# Side-Chain Requirements for a Minibinder Against a DUF1854 Protein

The binder covers a mixed surface on a DUF1854 domain-containing protein, where strands, an acidic loop and the start of a helix lie side by side. Aliphatic and aromatic side chains sit among carboxylates and exposed backbone groups.

Target sequence: MTRSDWIEHRRPDGELVGWLEPDGDGFHVVDLLGRRHTSAPVDYAEAERALEELGIGYLADRYSLQLEDGTERRVRISEVSLEGVVVLADDFGTAAVIGANPDSYELPFPAPAELRSLDAASLPRDLLP

Starting sequence of the 87-residue minibinder: SVKERVTERLKRLLIRVFREILGGRPEVEAQVIKDGNFLIEVREGENKLVFFFNPRKKSMQLVGPLAEERAEEVLREAVRAYEEVTQ

Predicted complex (target, then binder):
């Protein structure tokens, strides 16, 4: 679950941006959903730059969640931590309904492949083979 | 332990280098990686110096102000510190 060797990368204000995952003499780039953005390790400076370029804006992307019955549901990320990812249904019309609570889904960390960004935000791909 | 003794030497080395470049009173953090590599980060505000050290290969990465100028000295001193503790 949690990797004890991961190196936190934070902005100067203390905001966590992601992790560097050591692999030999290099590092993989790991985002706040626990997703690796490298297939081969890169050096420390490249990994930091990649995390800084990625930022945290992807947490506000539109997401789809593939459900057990094979259908997909539009969701928004509500919480992320090493303990898990909580997403909320973001169906057409539910955000403005008084007295309704959106469905909530508790997902593992790293976020499973069933959770996919619809906005395709990502690192520049020259750091990913 | 041996790893702790090496780590303390590397912390002192990197703090000294940071202060020679930037002055100040930085904070330091260190991690020992499962492969036996060391990561040292010295920081004050937005200024930082990061040292990633492989004692088996006697290789390193140094990131920060004047890293290129100080790299050979830092590596040499890190290797010496490691060897003095592990001999």
């Amino acid at each position: 679950m949690t990797r004890s060797d991961w190196i936190e990368h934070r902005r100067p204000d203390g905001e966590l941006v992601g992790w560097l995952e050591p692999d030999g003499d290099g590092f993989h780039v790991v985002d706040l959903l626990g997703r690796r953005h490298t297939s081969a390790p890169v050096d420390y400076a490249e990994a930091e730059r990649a995390l800084e370029e990625l930022g945290i804006g992807y947490l506000a992307d539109r997401y789809s969640l593939q459900l057990e019955d094979g259908t997909e549901r539009r969701v928004r990320i509500s919480e992320v931590s090493l303990e898990g990812v909580v997403v909320l249904a973001d169906d057409f019309g539910t955000a403005a309904v008084i007295g309704a609570n959106p469905d909530s889904y508790e997902l593992p960390f790293p976020a499973p492949a069933e959770l996919r960004s619809l906005d395709a935000a990502s690192l520049p791909r020259d750091l990913l083979p | 332990s041996v790893k702790e003794r090496v780590t303390e030497r590397l912390k002192r080395l990197l703090i000294r280098v940071f202060r020679e470049i930037l002055g100040g009173r930085p904070e330091v953090e260190a991690q020992v990686i499962k492969d036996g590599n060391f990561l040292i980060e010295v920081r004050e505000g937005e200024n930082k110096l990061v040292f990633f050290f492989n004692p088996r290969k006697k290789s390193m990465q140094l990131v920060g102000p004047l890293a290129e100028e100080r790299a050979e000295e830092v590596l040499r001193e890190a290797v010496r510190a490691y060897e003095e503790v592990t001999q």

The binder presents four strands to this surface. Its I33 rests against target D5 and P22, its L39 against target I7 and Y44, its V50 against target Y44, and its F52 against target D25 and F27. Around them, binder N37, N54, K57 and Q61 make polar contacts with the target loop bearing G24 and D25, while binder K48 pairs with target E48.

All structures and binding outcomes described here are computed rather than measured. Each design applies one or more binder substitutions to the incumbent, the best design so far.

## The acidic loop and its surroundings

The first design, N54K, scores far below the starting sequence. On the binder's third strand, N54 hydrogen-bonds to target D25, and with lysine there the model finds no reliable bound arrangement. A positive charge might seem suited to an aspartate, but the result suggests that the short amide's reach and geometry matter more.

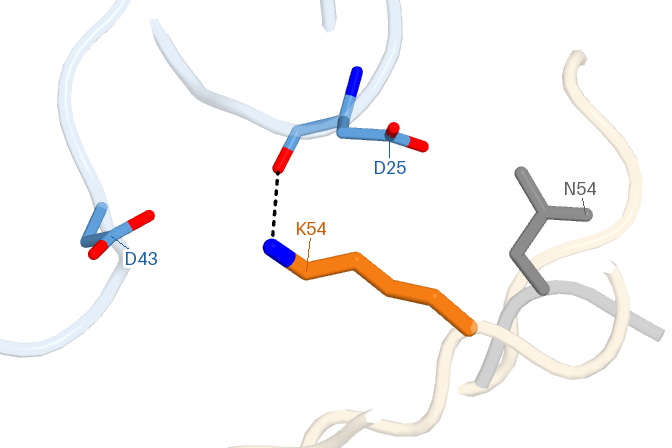
N54K beside target D25 and D43, with the old side chain in gray, the new one in orange and target residues in blue. In every panel, a dashed line is a polar contact in that particular model; the discussion ignores those that don't recur across predictions.

K34R+E41G+V50L+F52L is computed to be strongly unfavorable. In the incumbent, binder K34 makes a backbone hydrogen bond to target D5, binder E41 grazes target Y44, and binder V50 and F52 cover the target's aromatic rings. The variant cannot be placed with confidence. Altered packing or a strand loosened by glycine could be responsible, but no substitution is isolated.

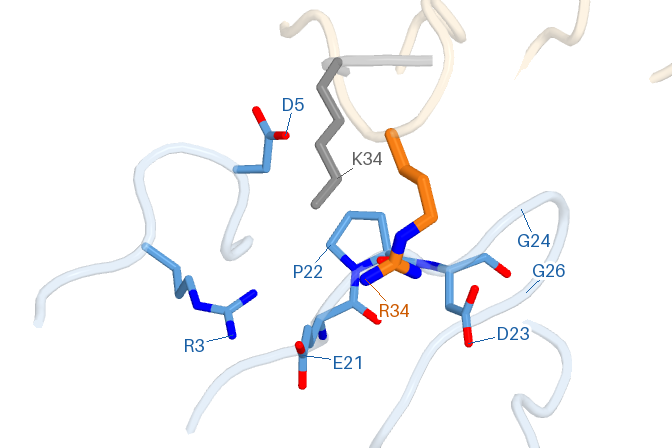
K34R laid onto the earlier design's pose, near target D5, P22 and G24.

S59T is expected to help, and this design becomes the incumbent. Serine and threonine at this fourth-strand position both merely brush target D25, so the contacts do not explain the gain. Threonine's branched side chain generally favors strands and may steady the binder's sheet.

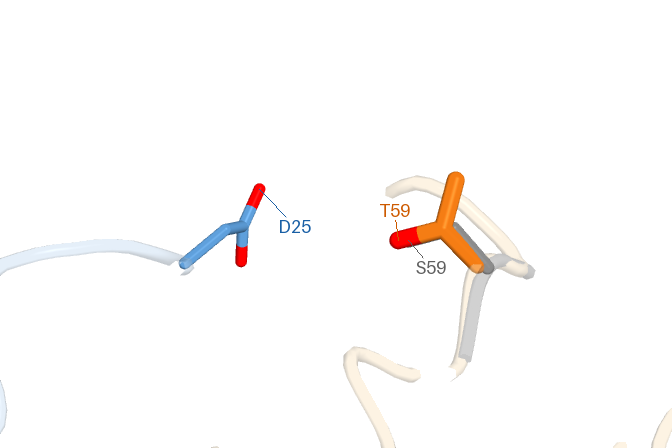
S59T next to target D25.

## The target helix and adjoining contacts

With T59 carried forward, K48R scores level with the incumbent and is not retained. Arginine preserves the salt bridge from the third strand to target E48. Elsewhere, binder I33 gains packing on target I7 and binder V63 on target A45, while binder N37 loses its hydrogen bond to the target G24 backbone. Either positive side chain appears adequate here.

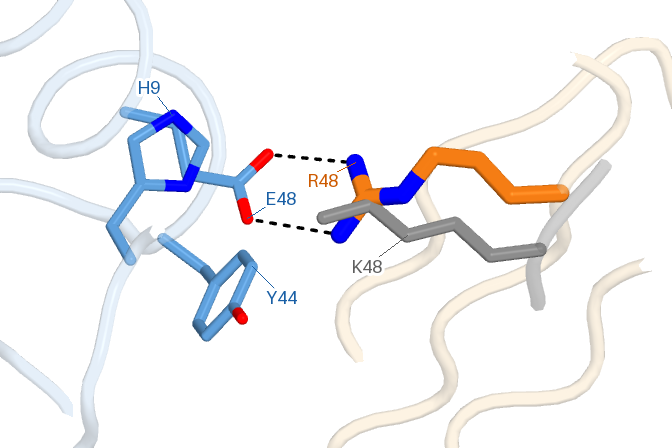
K48R with target H9, Y44 and E48.

By the model, D35P+V50L+N54T+V63M is much less likely to bind. The design replaces binder N54, the partner of target D25, and enlarges binder V50 against target Y44. Binder D35 and V63 have only glancing contacts beforehand, with the target's loop and helix respectively. No dependable complex emerges, and although position 54 has already proved sensitive, any of the substitutions could contribute.

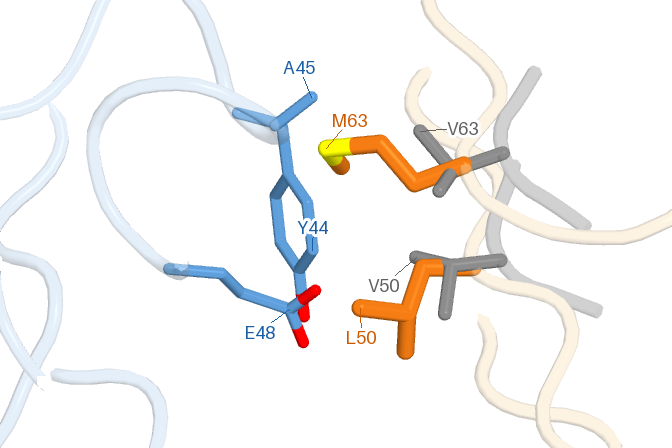
V63M and V50L superimposed on the earlier design's pose, with target Y44, A45 and E48.

Q61L alone is expected to hurt severely. From the fourth strand, glutamine hydrogen-bonds to the backbone of target D25 and Y44 and lies against target D43, bridging the loop and the helix. Leucine is similar in size but cannot form these bonds, which plausibly explains why the model no longer settles on a pose.

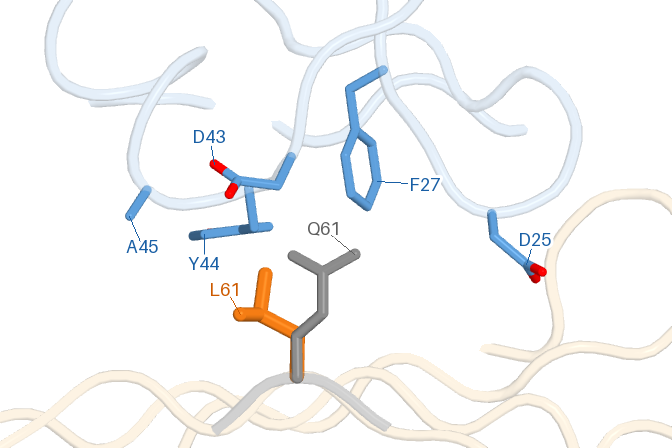
Q61L laid onto the earlier design's pose, among target D25, F27, D43 and Y44.

The combination K34I+D35P+E46M+V50E scores far below the incumbent. Before the change, the binder's loop residues K34 and E46 rest on target T2 and P12 respectively, and its D35 skims target G24. Afterward, the binder's placement is uncertain. V50E puts a carboxylate against target Y44 on an already acidic surface, a likely cost that cannot be separated from the loop changes.

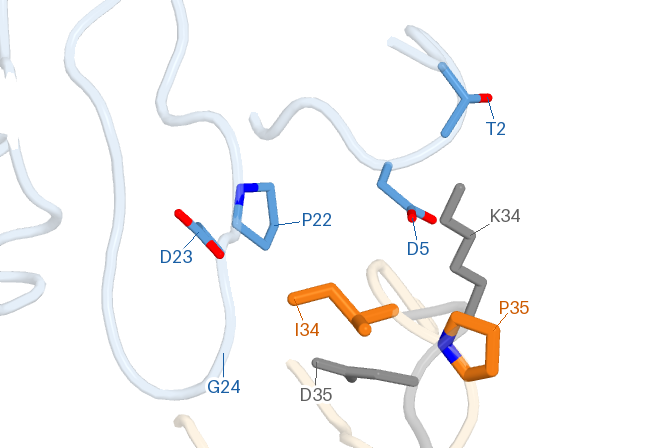
K34I and D35P overlaid on the earlier design's pose, near target T2, D5, P22 and G24.

## The nonpolar patch at target I7, P22 and Y44

L39K is computed to be highly unfavorable. Leucine on the second strand packs against both target I7 and Y44, whereas the lysine design has no convincing docked form. Burying a charged amine between these side chains probably costs more than the target's nearby acids can repay.

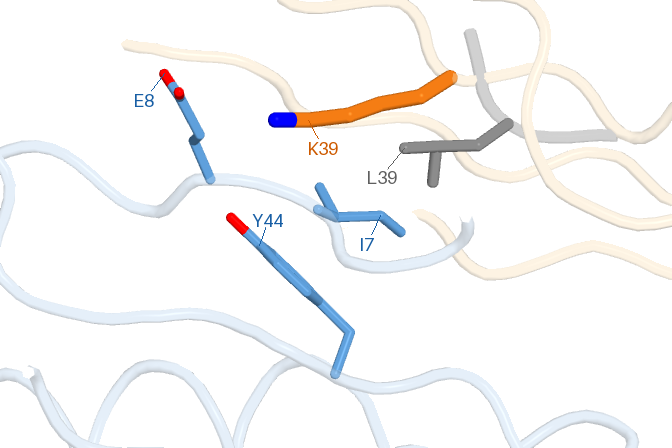
L39K with target I7, E8 and Y44.

On the first strand, I33R makes the design far less likely to bind, by the model. The incumbent's isoleucine sits against the ring of target P22, and no reliable interface is predicted with arginine. A long, charged side chain may be difficult to accommodate where the two chains approach closely.

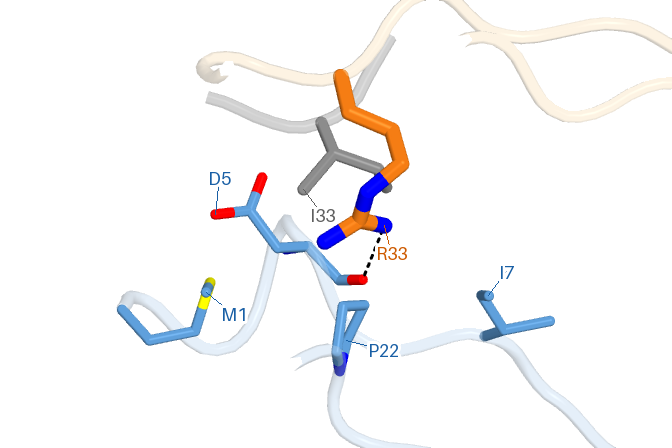
I33R near target M1, D5, I7 and P22.

L39V also scores far below the incumbent. Valine keeps the position nonpolar but is a carbon shorter, and the packing on target I7 and Y44 gives way to an unresolved pose. Together with L39K, this suggests that the site needs leucine's reach and shape as well as its hydrophobicity.

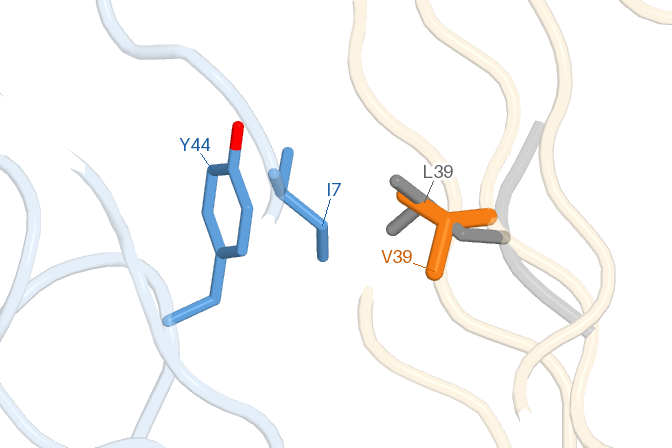
L39V beside target I7 and Y44.

## The rim of the interface

D35Y is expected to hurt considerably. The aspartate lies in a binder loop and only just reaches target G24, yet the tyrosine design yields no trustworthy complex. So light a contact does not account for the loss, although the ring could crowd the target or alter the binder's turn.

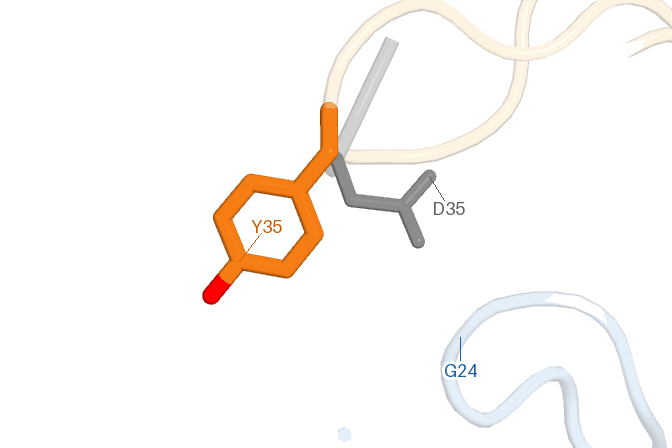
D35Y next to target G24.

The model rates V63K as much less likely to bind. On the fourth strand, valine makes marginal contact with target Y44 and A45, and with lysine the binder has no well-defined position. The proximity of target E48 evidently does not compensate. One possible reason is that a positive charge is poorly suited to the amino-terminal end of a helix.

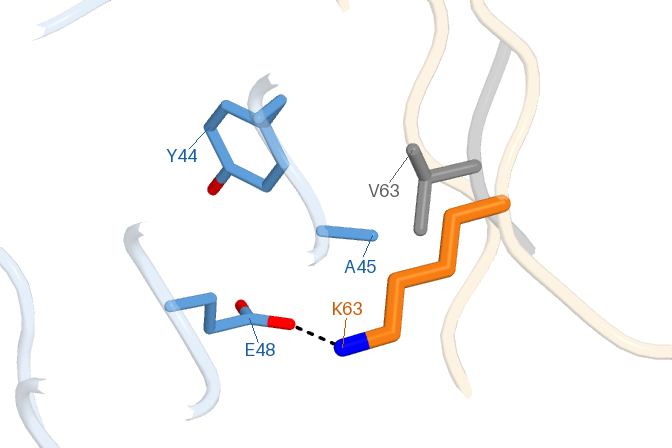
V63K facing target Y44, A45 and E48.

E41R is computed to be strongly favorable and joins T59 in the incumbent. Glutamate at this second-strand position has no persistent target contact, whereas arginine hydrogen-bonds to the backbone of target E8 and to target Y44. Binder Q31 also gains a hydrogen bond to the target D5 backbone, and binder V63 settles against target A45. Arginine's long reach and hydrogen-bond donors probably explain the gain, perhaps aided by removing a negative charge opposite an acidic target.

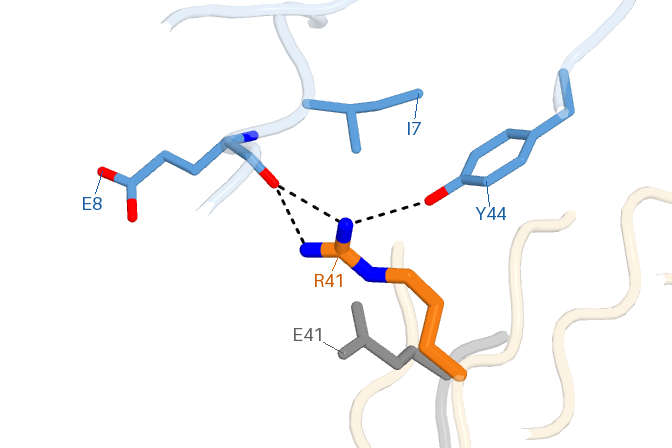
E41R with target I7, E8 and Y44.

## The binder's first strand and the sheet beside it

Against this new incumbent, Q31S+I33N+Q61K+V63W scores far lower. Binder Q31 hydrogen-bonds to the backbone of target D5 and W6, while serine only grazes target I7. Binder N33 keeps the contact with target P22, but binder K61 loses the backbone bonds to target D25 and Y44 and scarcely reaches target D43. At binder position 63, packing shifts from target A45 to D43 and Y44. Binder R41 gains packing on target Y44, and binder E46 leaves target P12. The new packing apparently fails to offset the lost hydrogen bonds, though individual effects remain unresolved.

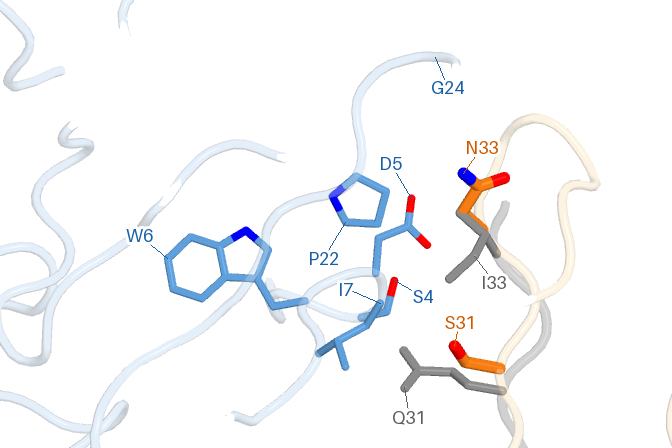
I33N and Q31S near target D5, W6, I7 and P22.

Q31F+D35G+F52Y+Q61I is expected to hurt greatly. It removes the binder amides at 31 and 61 that bond to the target backbone, makes the binder loop near target G24 more flexible, and adds a hydroxyl to the ring lying on target D25 and F27. No credible pose results. The loss of Q61 is a reasonable suspect given Q61L, but this design does not single it out.

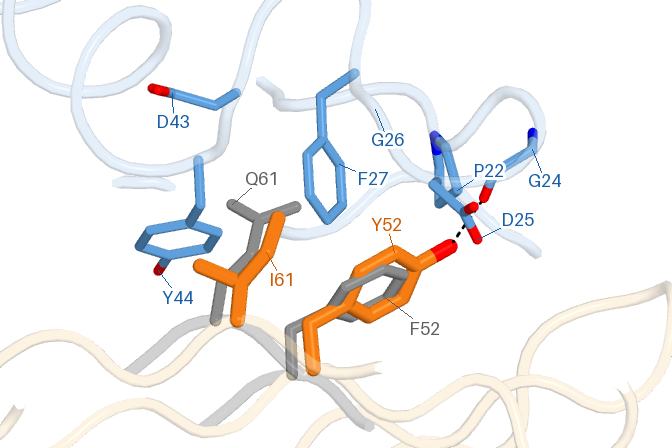
F52Y and Q61I among target G24, D25, F27, D43 and Y44.

Q31Y+I33T+K48R+F52Y scores above the incumbent, and all four substitutions are carried forward. Binder Y31 trades glutamine's backbone hydrogen bonds for packing on target I7, binder T33 stays against target P22, and binder R48 maintains the salt bridge to target E48. Binder Y52 preserves the packing on target D25 and F27 and adds a hydrogen bond to the target G24 backbone.

In the adjacent binder loop, K34 and D35 gain hydrogen bonds to the backbone of target P22 and G24 respectively, although D35 also approaches the like charge of target D23. Closer engagement of the target backbone may underlie the improvement, but the credit belongs to the set.

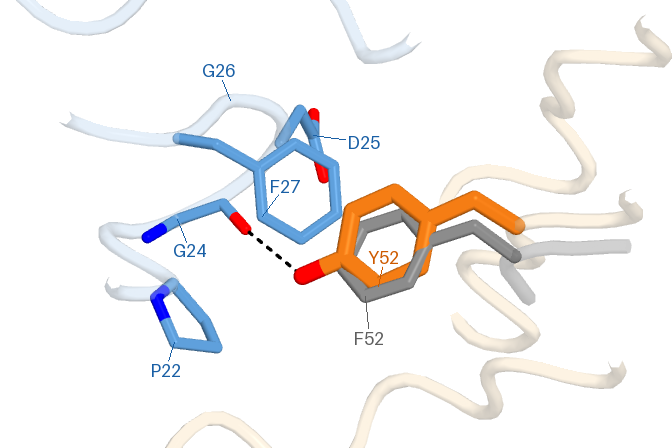
F52Y with target P22, G24, D25 and F27.

K34H is computed to be essentially neutral, so the incumbent keeps its lysine. Histidine gives up the hydrogen bond to the target P22 backbone and makes only faint contact with target D5, suggesting that this bond contributes little.

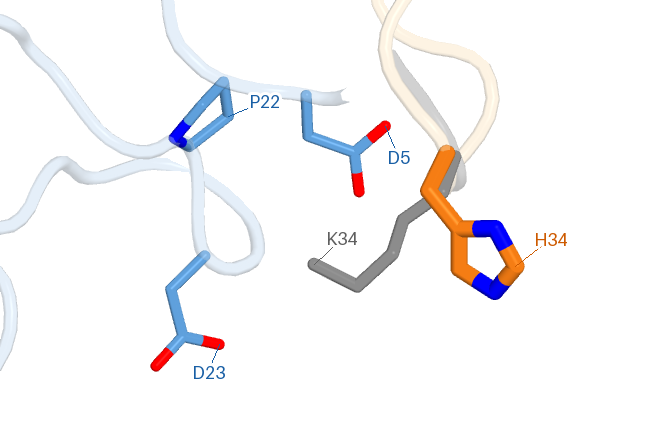
K34H near target D5, P22 and D23.

## The interface as a whole

The best design is Q31Y+I33T+E41R+K48R+F52Y+S59T. It scores far above the starting sequence, and its interface is predicted with confidence.

Final sequence: SVKERVTERLKRLLIRVFREILGGRPEVEAYVTKDGNFLIRVREGENRLVFYFNPRKKTMQLVGPLAEERAEEVLREAVRAYEEVTQ

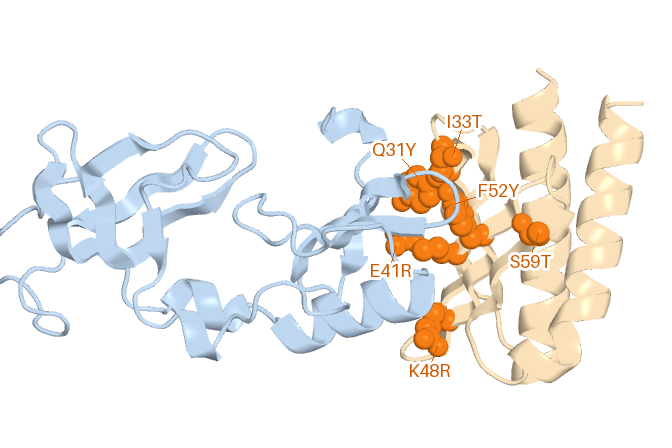
The final complex, with the target in pale blue, the binder in pale orange and side chains that differ from the start as orange spheres.

The predictions favor a binder sheet with a closely fitted nonpolar center. Leucine at binder position 39 spans target I7 and Y44, supported by valine at 50, a compact branched residue at 33 against target P22, and an aromatic ring at 52 over target D25 and F27. Tyrosines at binder positions 31 and 52 are favored as part of a combination, and threonine at 59 is favored on its own.

Around this center, the model prefers well-placed polar groups. Binder N54 meets target D25, which also pairs with binder K57. Binder Q61 bridges the backbone of the target's loop and helix, and binder R41, the source of the largest computed gain, reaches target Y44 and the E8 backbone. Lysine or arginine serves at binder position 48, and lysine or histidine at 34.

The substitutions to avoid, on these predictions, are those that shorten or charge binder L39, remove the amides at 54 or 61, place long positive side chains at 33 or 63, or put tyrosine at 35. Although the target surface is acidic, added positive charge is expected to help only where the side chain fits and can reach a specific partner.